Mutating a nanobody against a ChrB N-terminal domain-containing protein

Target, a ChrB N-terminal domain-containing protein from Actinomycetota: MQLWLHRYVTSATVGREWVVLSHRLPREPSGPRTTVWRRLRRMGVASFGDGVVGLPADARTREELEWVAADVVAAGGRAGVWLARPVTAEHEQQLLAEMTAARAEEYLALAEAAEQAAGLAGDERTRELRRLRRELRAVTRRDFTSPPQRDDAERAVARLGRPAGGAGVEQARATTAGPA

Starting nanobody binder, numbered sequentially along the chain: QVQLQESGGGLVQAGGSLRLSCAASGRTLSHYDVGWYRQAPGKEREFVATISRYGSTQYADSVKGRFTISRDNAKNTVYLQMNSLKPEDTAVYYCAAAVSPLHEAPDFPEAYGYWGQGTQVTVSS

This is the structural model for those sequences.
Amino acid sequence: MQLWLHRYVTSATVGREWVVLSHRLPREPSGPRTTVWRRLRRMGVASFGDGVVGLPADARTREELEWVAADVVAAGGRAGVWLARPVTAEHEQQLLAEMTAARAEEYLALAEAAEQAAGLAGDERTRELRRLRRELRAVTRRDFTSPPQRDDAERAVARLGRPAGGAGVEQARATTAGPA
Amino acid sequence: QVQLQESGGGLVQAGGSLRLSCAASGRTLSHYDVGWYRQAPGKEREFVATISRYGSTQYADSVKGRFTISRDNAKNTVYLQMNSLKPEDTAVYYCAAAVSPLHEAPDFPEAYGYWGQGTQVTVSS
């Protein structure tokens, strides 16, 4: 954790910026609040405070948060989008640590699911592998810190995708073990 | 993955108090938002109270002023202190955990990926 946080913080001399969304939605109806919440989670935002979230700035993250801001306004809320830098390295480190912890949990869940799927056979295994690959890409897309759990998840999913005679035979036999 | 276990439910007379606990294992709760939800027979699960990983709290209007949610990260536990209990508070109470992108914990149950088994609270008149 500290090594990649340190590396990210020390690269701040390259002029790394954050795109920051400040937003507020009406308490009712709840639909727009739920929709914005899901979008922000999917993007992997860091939380700065009440109604304030951010991402490391690039063309994609700026565009995504600008669209969320537009949707907030269209739903009767208020929103602003800013480019900013945390004043202290400690504050930036805290934001990155929170983002990293969220990704690490997601990668751990992927690795566990891939290991469980090793007992599957046939079409069920193929469907689960496709699902896990899709989820791994989604988590990776919102991963700005590359925690070590990423490697574990990638290896576990790759291992599930290898043609392995032993695993295939075991899964095929389990499938033919019959109905209970 | 985080596993949640509720405790502290039981039978109590109206006007009484109970304290529910939600203990976690497998992962530390310090990175999670936690909510309490309840479900009476024949009704949908409803929001009771939430506490974010930053300590920010929210309460349903029906319990505001009577219930207090708190967290103790050192014990990996979240509490719901329920005072001035009413028969209408009778339900199974569930603890739930999620990681919210916001400072506020979500007040909708679909946001929560981890749930406990529930603890029964019965308030007699």
């Amino acid at each position: 954790m500290q090594l990649w946080l340190h590396r990210y913080v020390t690269s701040a001399t390259v002029g790394r910026e954050w795109v920051v969304l400040s937003h507020r939605l009406p308490r009712e109806p709840s639909g727009p609040r739920t929709t914005v919440w899901r979008r922000l989670r999917r993007m992997g935002v860091a939380s700065f405070g009440d109604g304030v979230v951010g991402l490391p700035a690039d063309a994609r993250t700026r565009e995504e948060l600008e669209w969320v801001a537009a949707d907030v306004v269209a739903a009767g809320g208020r929103a602003g989008v800013w480019l900013a830098r945390p004043v202290t390295a400690e504050h930036e480190q805290q934001l990155l640590a929170e983002m990293t912890a969220a990704r690490a949990e997601e990668y751990l869940a992927l690795a566990e699911a891939a290991e469980q799927a090793a007992g599957l056979a046939g079409d069920e295994r193929t469907r689960e592998l496709r699902r896990l690959r899709r989820e791994l890409r989604a988590v990776t897309r919102r991963d700005f810190t590359s925690p070590p759990q990423r490697d574990d998840a990638e290896r576990a999913v790759a291992r599930l995708g290898r043609p392995a005679g032993g695993a295939g035979v075991e899964q095929a036999r389990a499938t033919t073990a019959g109905p209970a | 993955q985080v596993q949640l276990q509720e405790s502290g439910g039981g039978l109590v007379q109206a006007g009484g108090s109970l304290r529910l606990s939600c203990a976690a294992s497998g992962r530390t709760l310090s990175h999670y938002d936690v909510g309490w939800y309840r479900q009476a027979p024949g009704k949908e699960r409803e929001f009771v109270a939430t506490i974010s990983r930053y300590g920010s709290t929210q309460y349903a209007d029906s319990v505001k002023g009577r219930f207090t949610i708190s967290r103790d990260n050192a014990k990996n536990t979240v509490y719901l202190q329920m005072n001035s209990l009413k028969p209408e508070d009778t339900a199974v109470y569930y603890c739930a955990a999620a990681v919210s992108p916001l400072h506020e914990a979500p007040d909708f149950p679909e946001a929560y990926g981890y749930w406990g088994q529930g603890t029964q609270v019965t308030v007699s008149s």

Every structure and outcome here is a computer prediction, and none has been tested in an experiment.

Does binding survive the binder mutation P101I intact?

Prediction: No, it weakens. P101, in the binder's CDR3 loop, rests against W37, L40 and R41 on a target helix. Isoleucine keeps W37 and R41 but loses L40. Nearby, binder S100 lets go of W37, binder H103 loses its hydrogen bond to target S47, and binder E104 approaches the similarly charged target D50. The longer side chain may fit awkwardly and disturb the loop. The starting design remains the incumbent, the best so far and the basis for the next mutant.

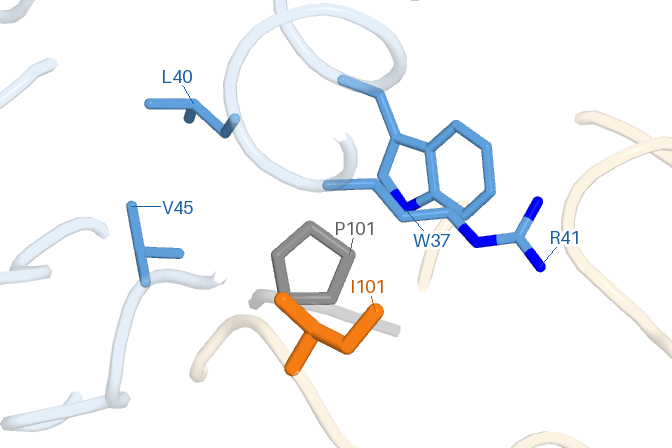
P101I beside target W37, L40, R41 and V45, with the old side chain gray, the new one orange and target residues blue. Each close-up shows one of several predicted models, with close polar atoms joined by dashes; some don't hold up in repeat predictions, and the text doesn't count them.

Choose one label for P101T: beneficial, detrimental, or neutral.

Prediction: Detrimental, and severely so. Where proline lay against target W37, L40 and R41, the threonine mutant cannot be placed reliably on the target. Threonine is compact, but its hydroxyl is probably costly to bury against a largely nonpolar patch. Proline stays.

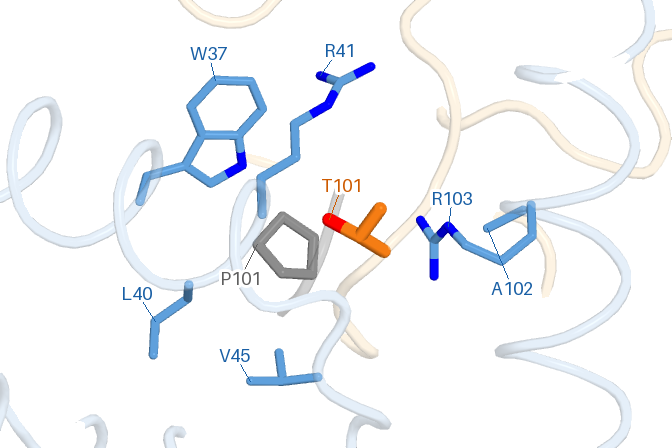
P101T with target residues including W37, L40, R41 and V45.

In which direction does P106G push binding?

Prediction: Steeply downward. P106 in CDR3 leans on the indole ring of target W37, and with glycine there is no dependable model of the complex. Glycine removes that packing surface and frees a backbone that proline restrains, so either effect could be responsible. The mutation is dropped.

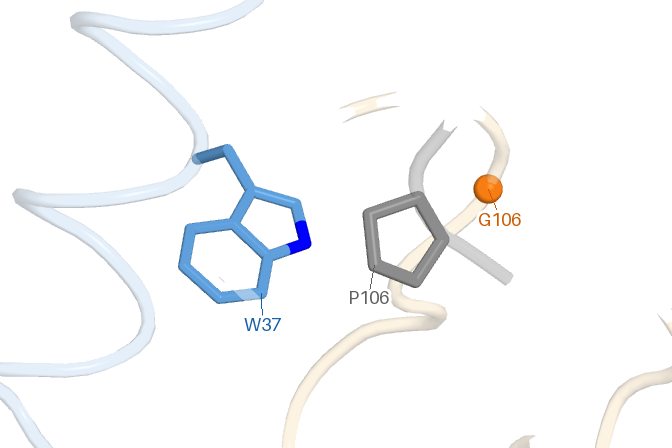
P106G laid onto the incumbent's pose, beside target W37.

Is there any binding penalty from H103L?

Prediction: Yes, a heavy one. H103 in CDR3 hydrogen bonds to target S47 and lies along a strand at S47 and G49. The leucine mutant finds no convincing position on the target. This strand may suit a flat, polar ring better than a branched hydrocarbon, and the incumbent keeps its histidine.

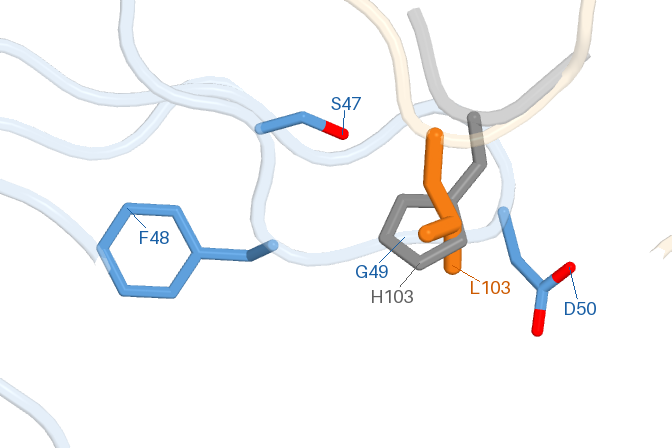
H103L beside target S47, F48, G49 and D50.

Determine whether binding rises after P101V.

Prediction: Yes, it rises. Valine touches target W37, L40 and R41, just as proline does. Binder S100 again releases W37 and binder E104 again nears target D50, so those shifts alone are unlikely to explain the isoleucine result. Valine is one carbon smaller than isoleucine and has a methyl where threonine has a hydroxyl, which suggests that the patch favors a compact, nonpolar side chain. The contacts do not show why it beats proline. The P101V mutant becomes the incumbent.

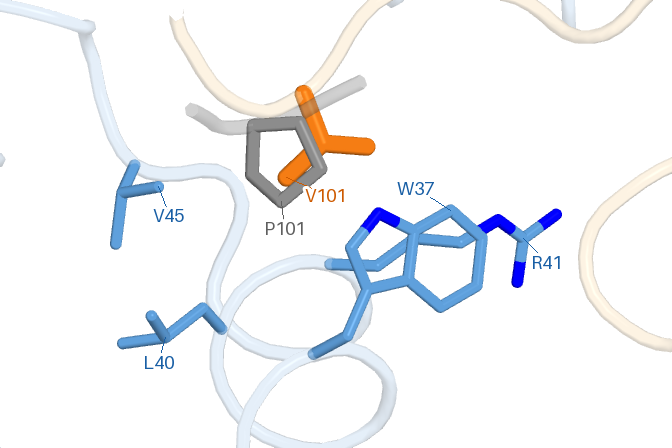
P101V against target W37, L40, R41 and V45.

In what direction, if any, would E104D move binding to the target?

Prediction: Downward, by a wide margin. E104 in CDR3 sits near target D50, where two negative charges should repel. Aspartate keeps the charge on a shorter arm, and the modelled complex becomes unreliable. Drawing the carboxylate toward the backbone might upset the loop's shape, but the contacts do not settle the cause. Glutamate is retained.

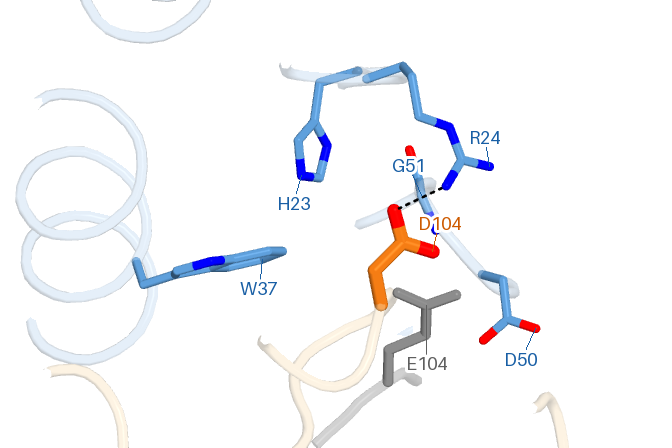
E104D among target H23, R24, W37, D50 and G51.

Does binding come through R53K intact?

Prediction: Yes, and it improves. Position 53 in CDR2 only grazes target E98, whether it holds arginine or lysine, and the positive charge is conserved. The visible gain lies elsewhere, as binder L102 now reaches target L40. Any benefit therefore seems indirect. R53K joins P101V in the incumbent.

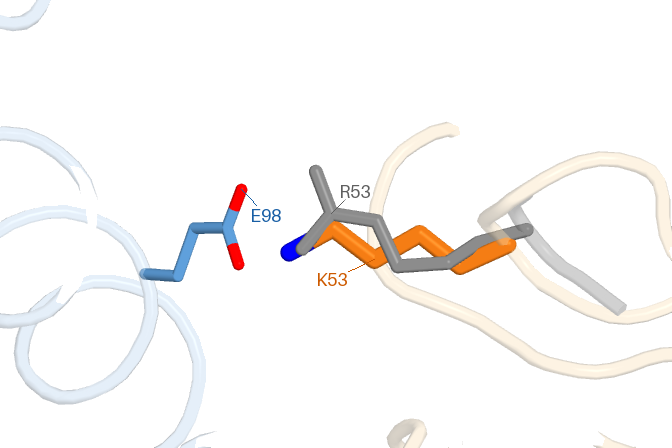
R53K near target E98.

Is the pair Y54R and A111S best labelled beneficial, detrimental, or neutral?

Prediction: Strongly detrimental. In the incumbent, Y54 in CDR2 rests on target S47 and hydrogen bonds to target E98, while A111 in CDR3 touches target W37. The double mutant has no trustworthy bound arrangement. Arginine could in principle pair with E98 but gives up the aromatic ring, and serine brings a hydroxyl to a nonpolar contact. Their effects cannot be separated, and neither is kept.

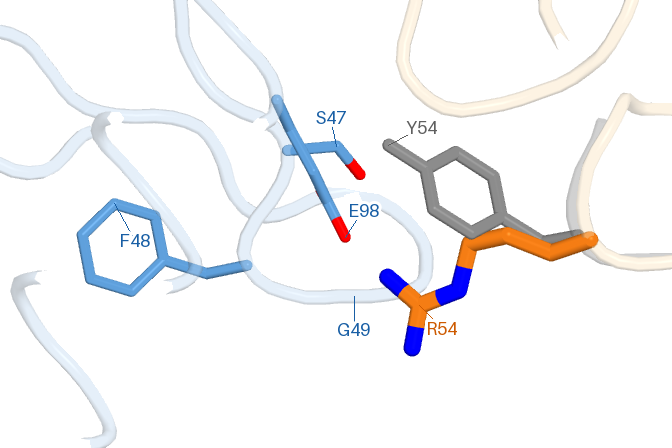
Y54R laid onto the incumbent's pose, with target S47, F48, G49 and E98.

Which way does Y114M push binding?

Prediction: Nowhere; it stays about level. Y114 in CDR3 only brushes target A109, and methionine makes no lasting contact. Binder H31 gains a contact with target E105 while binder L102 loses its contact with target L40. Position 114 appears to be peripheral. With no clear gain, the incumbent stands.

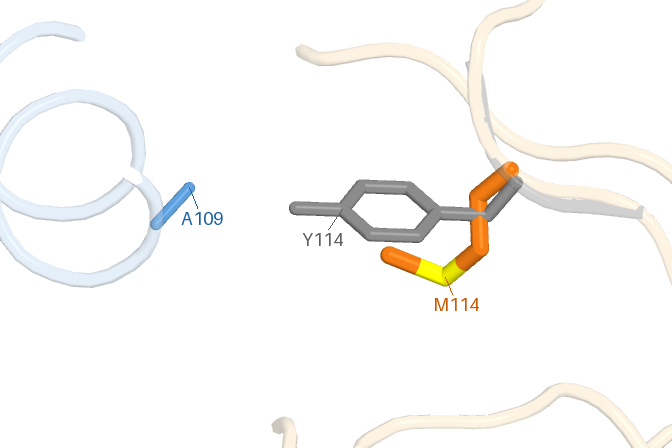
Y114M near target A109.

Does Y32H carry any binding penalty?

Prediction: Yes, a large one. Y32 in CDR1 lies against target E105 and hydrogen bonds to it. Histidine holds no stable contact, probably because it cannot match the reach of tyrosine's hydroxyl. The binder shifts on the target: its K53 gains a salt bridge with E98 and its F108 meets R33, but its V99 leaves A102 and its L102 leaves L40. The new contacts apparently fail to compensate, and tyrosine stays.

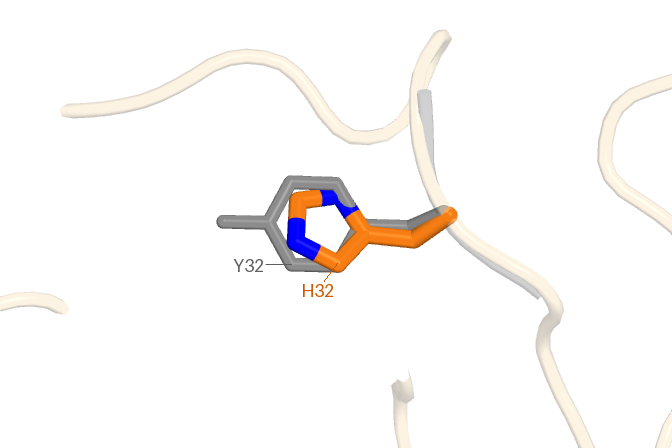
Y32H with the incumbent laid onto the mutant's pose and no target residue close enough to draw.

Determine whether binding rises after R27H and F108Y together.

Prediction: No, it falls sharply. R27 in CDR1 forms salt bridges with target E105 and E112 and touches target L108, while F108 in CDR3 sits against target T34 and W37. With both mutated, the binder's placement is uncertain. Histidine is shorter than arginine and mostly uncharged, making it a poor partner for two glutamates, and tyrosine adds a hydroxyl that may not fit. Either could cause the loss, and both are discarded.

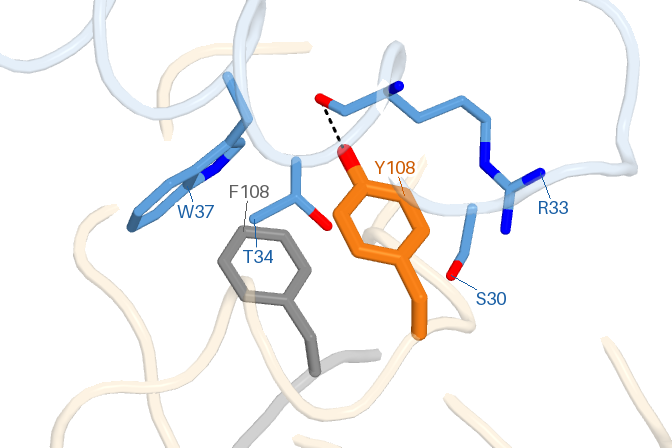
F108Y beside target S30, R33, T34 and W37.

In what direction, if any, would V101Y move binding?

Prediction: Far downward. In the current incumbent, V101 touches target W37 and R41. Tyrosine reaches these plus L40 and V45, but binder Y54 comes away from target S47. The bulky ring plausibly crowds the site and disturbs neighboring packing, so touching more of the target need not mean fitting it better. Valine remains.

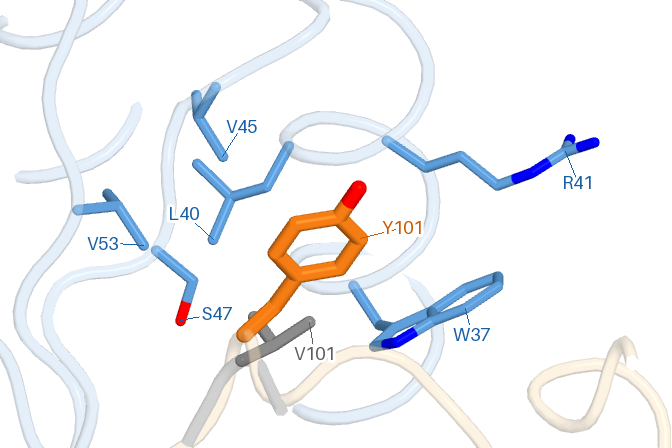
V101Y with the incumbent laid onto the mutant's pose, among target W37, L40, R41, V45, S47 and V53.

Does binding survive H103R intact?

Prediction: No, it weakens greatly. The incumbent's H103 lies against target G49 and D50. Arginine keeps G49 and makes a backbone hydrogen bond with target S47, but it loses D50 despite their opposite charges, and binder Y54 no longer rests on S47. Taken with the leucine result, this suggests that histidine's size and ring shape matter here. The incumbent is unchanged.

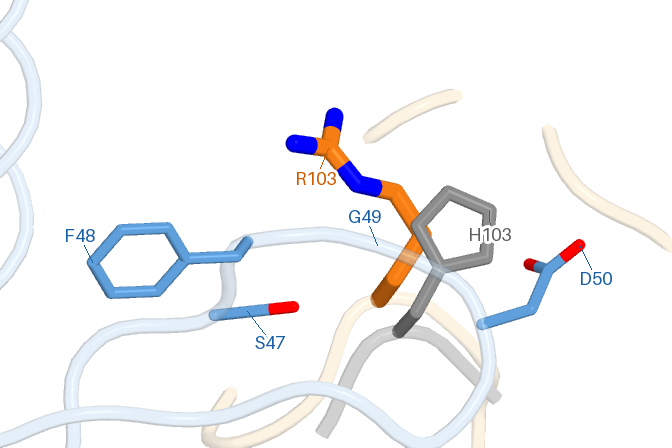
H103R beside target S47, F48, G49 and D50.

Choose one label for V101S: beneficial, detrimental, or neutral.

Prediction: Highly detrimental. Valine offers a nonpolar surface to target W37 and R41, whereas the serine mutant yields no credible complex. Serine is both smaller and polar, and its result echoes threonine's, supporting the inference that a small hydroxyl-bearing side chain suits this patch poorly. It is not carried forward.

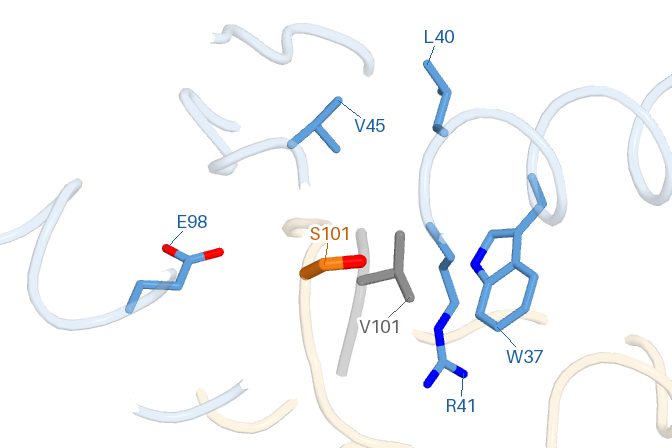
V101S with target W37, L40, R41, V45 and E98.

In which direction do V101I and L102F together push binding?

Prediction: A long way downward. These CDR3 neighbors share one target helix, with V101 on W37 and R41 and L102 on W37 and L40. Enlarging both leaves the binder without a well-defined position, perhaps through overcrowding. Isoleucine has already fared worse than proline at 101, but phenylalanine is not tried alone, so its share is unknown. Neither mutation is adopted.

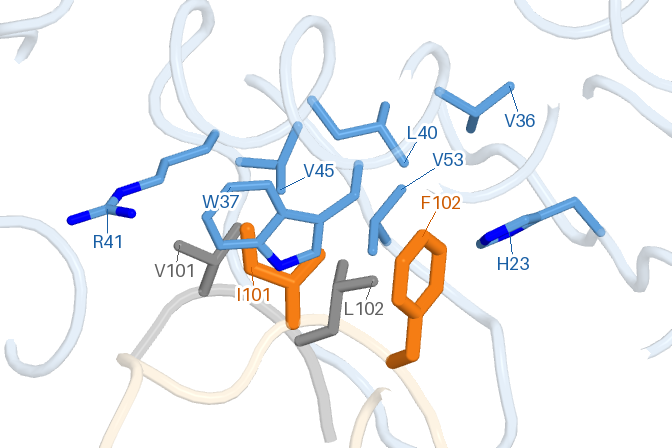
V101I and L102F among target residues including V36, W37, L40, R41 and V45.

Any binding penalty from V99L with G113S?

Prediction: None; the pair is a bonus. V99 in CDR3 touches target A102, and the longer leucine extends along that helix to E105 and E106, possibly against the hydrocarbon parts of their side chains. Position 113, also in CDR3, has no persistent target contact as either glycine or serine. Binder L102 loses target L40, so that contact seems dispensable. Leucine's wider reach is a plausible explanation, but serine could also steady the loop, and no mutant separates the two. Both enter the incumbent.

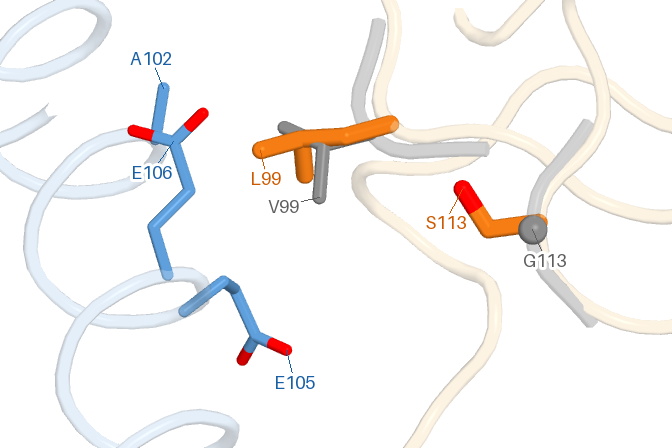
V99L and G113S with target A102, E105 and E106.

The best design overall carries R53K, V99L, P101V and G113S. Its interface is modelled with confidence, and it is predicted to bind far better than the starting nanobody.

Its sequence: QVQLQESGGGLVQAGGSLRLSCAASGRTLSHYDVGWYRQAPGKEREFVATISKYGSTQYADSVKGRFTISRDNAKNTVYLQMNSLKPEDTAVYYCAAALSVLHEAPDFPEAYSYWGQGTQVTVSS

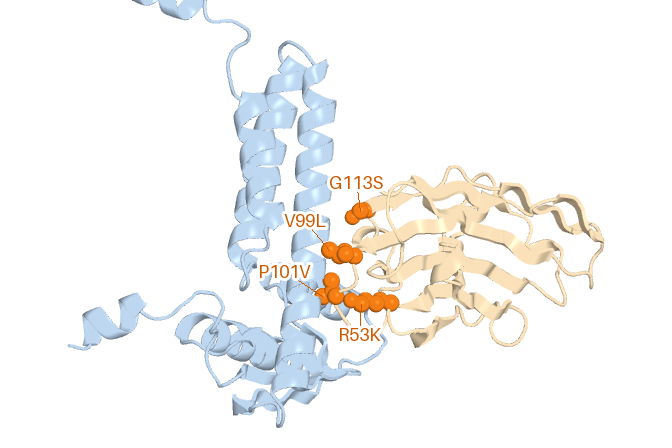
The whole final complex, with the target pale blue, the binder pale orange and the side chains that differ from the start as orange spheres.

For this target, the predictions favor a CDR3 that surrounds target W37 with nonpolar side chains: V101, L102, P106, F108 and A111. Binder position 101 does best with valine, less well with proline or isoleucine, and very poorly with serine, threonine or tyrosine. Around that core, the binder favors proline over glycine at 106, histidine over leucine or arginine at 103, and glutamate over aspartate at 104, while its D107 pairs with target R33.

Along the target's acidic stretch from E98 to E112, the predictions favor long side chains that supply positive charge or hydrogen bonds: binder R27 for E105 and E112, Y32 for E105, and Y54 for E98. Of these, only Y32 is tested alone. Lysine is preferred at binder position 53, as is leucine at 99 together with serine at 113, while 114 accepts methodine without benefit. The changes to avoid, by these predictions, are adding polarity or bulk at the patch beside target W37, loosening the loop that covers it, and shortening the side chains that reach target E105.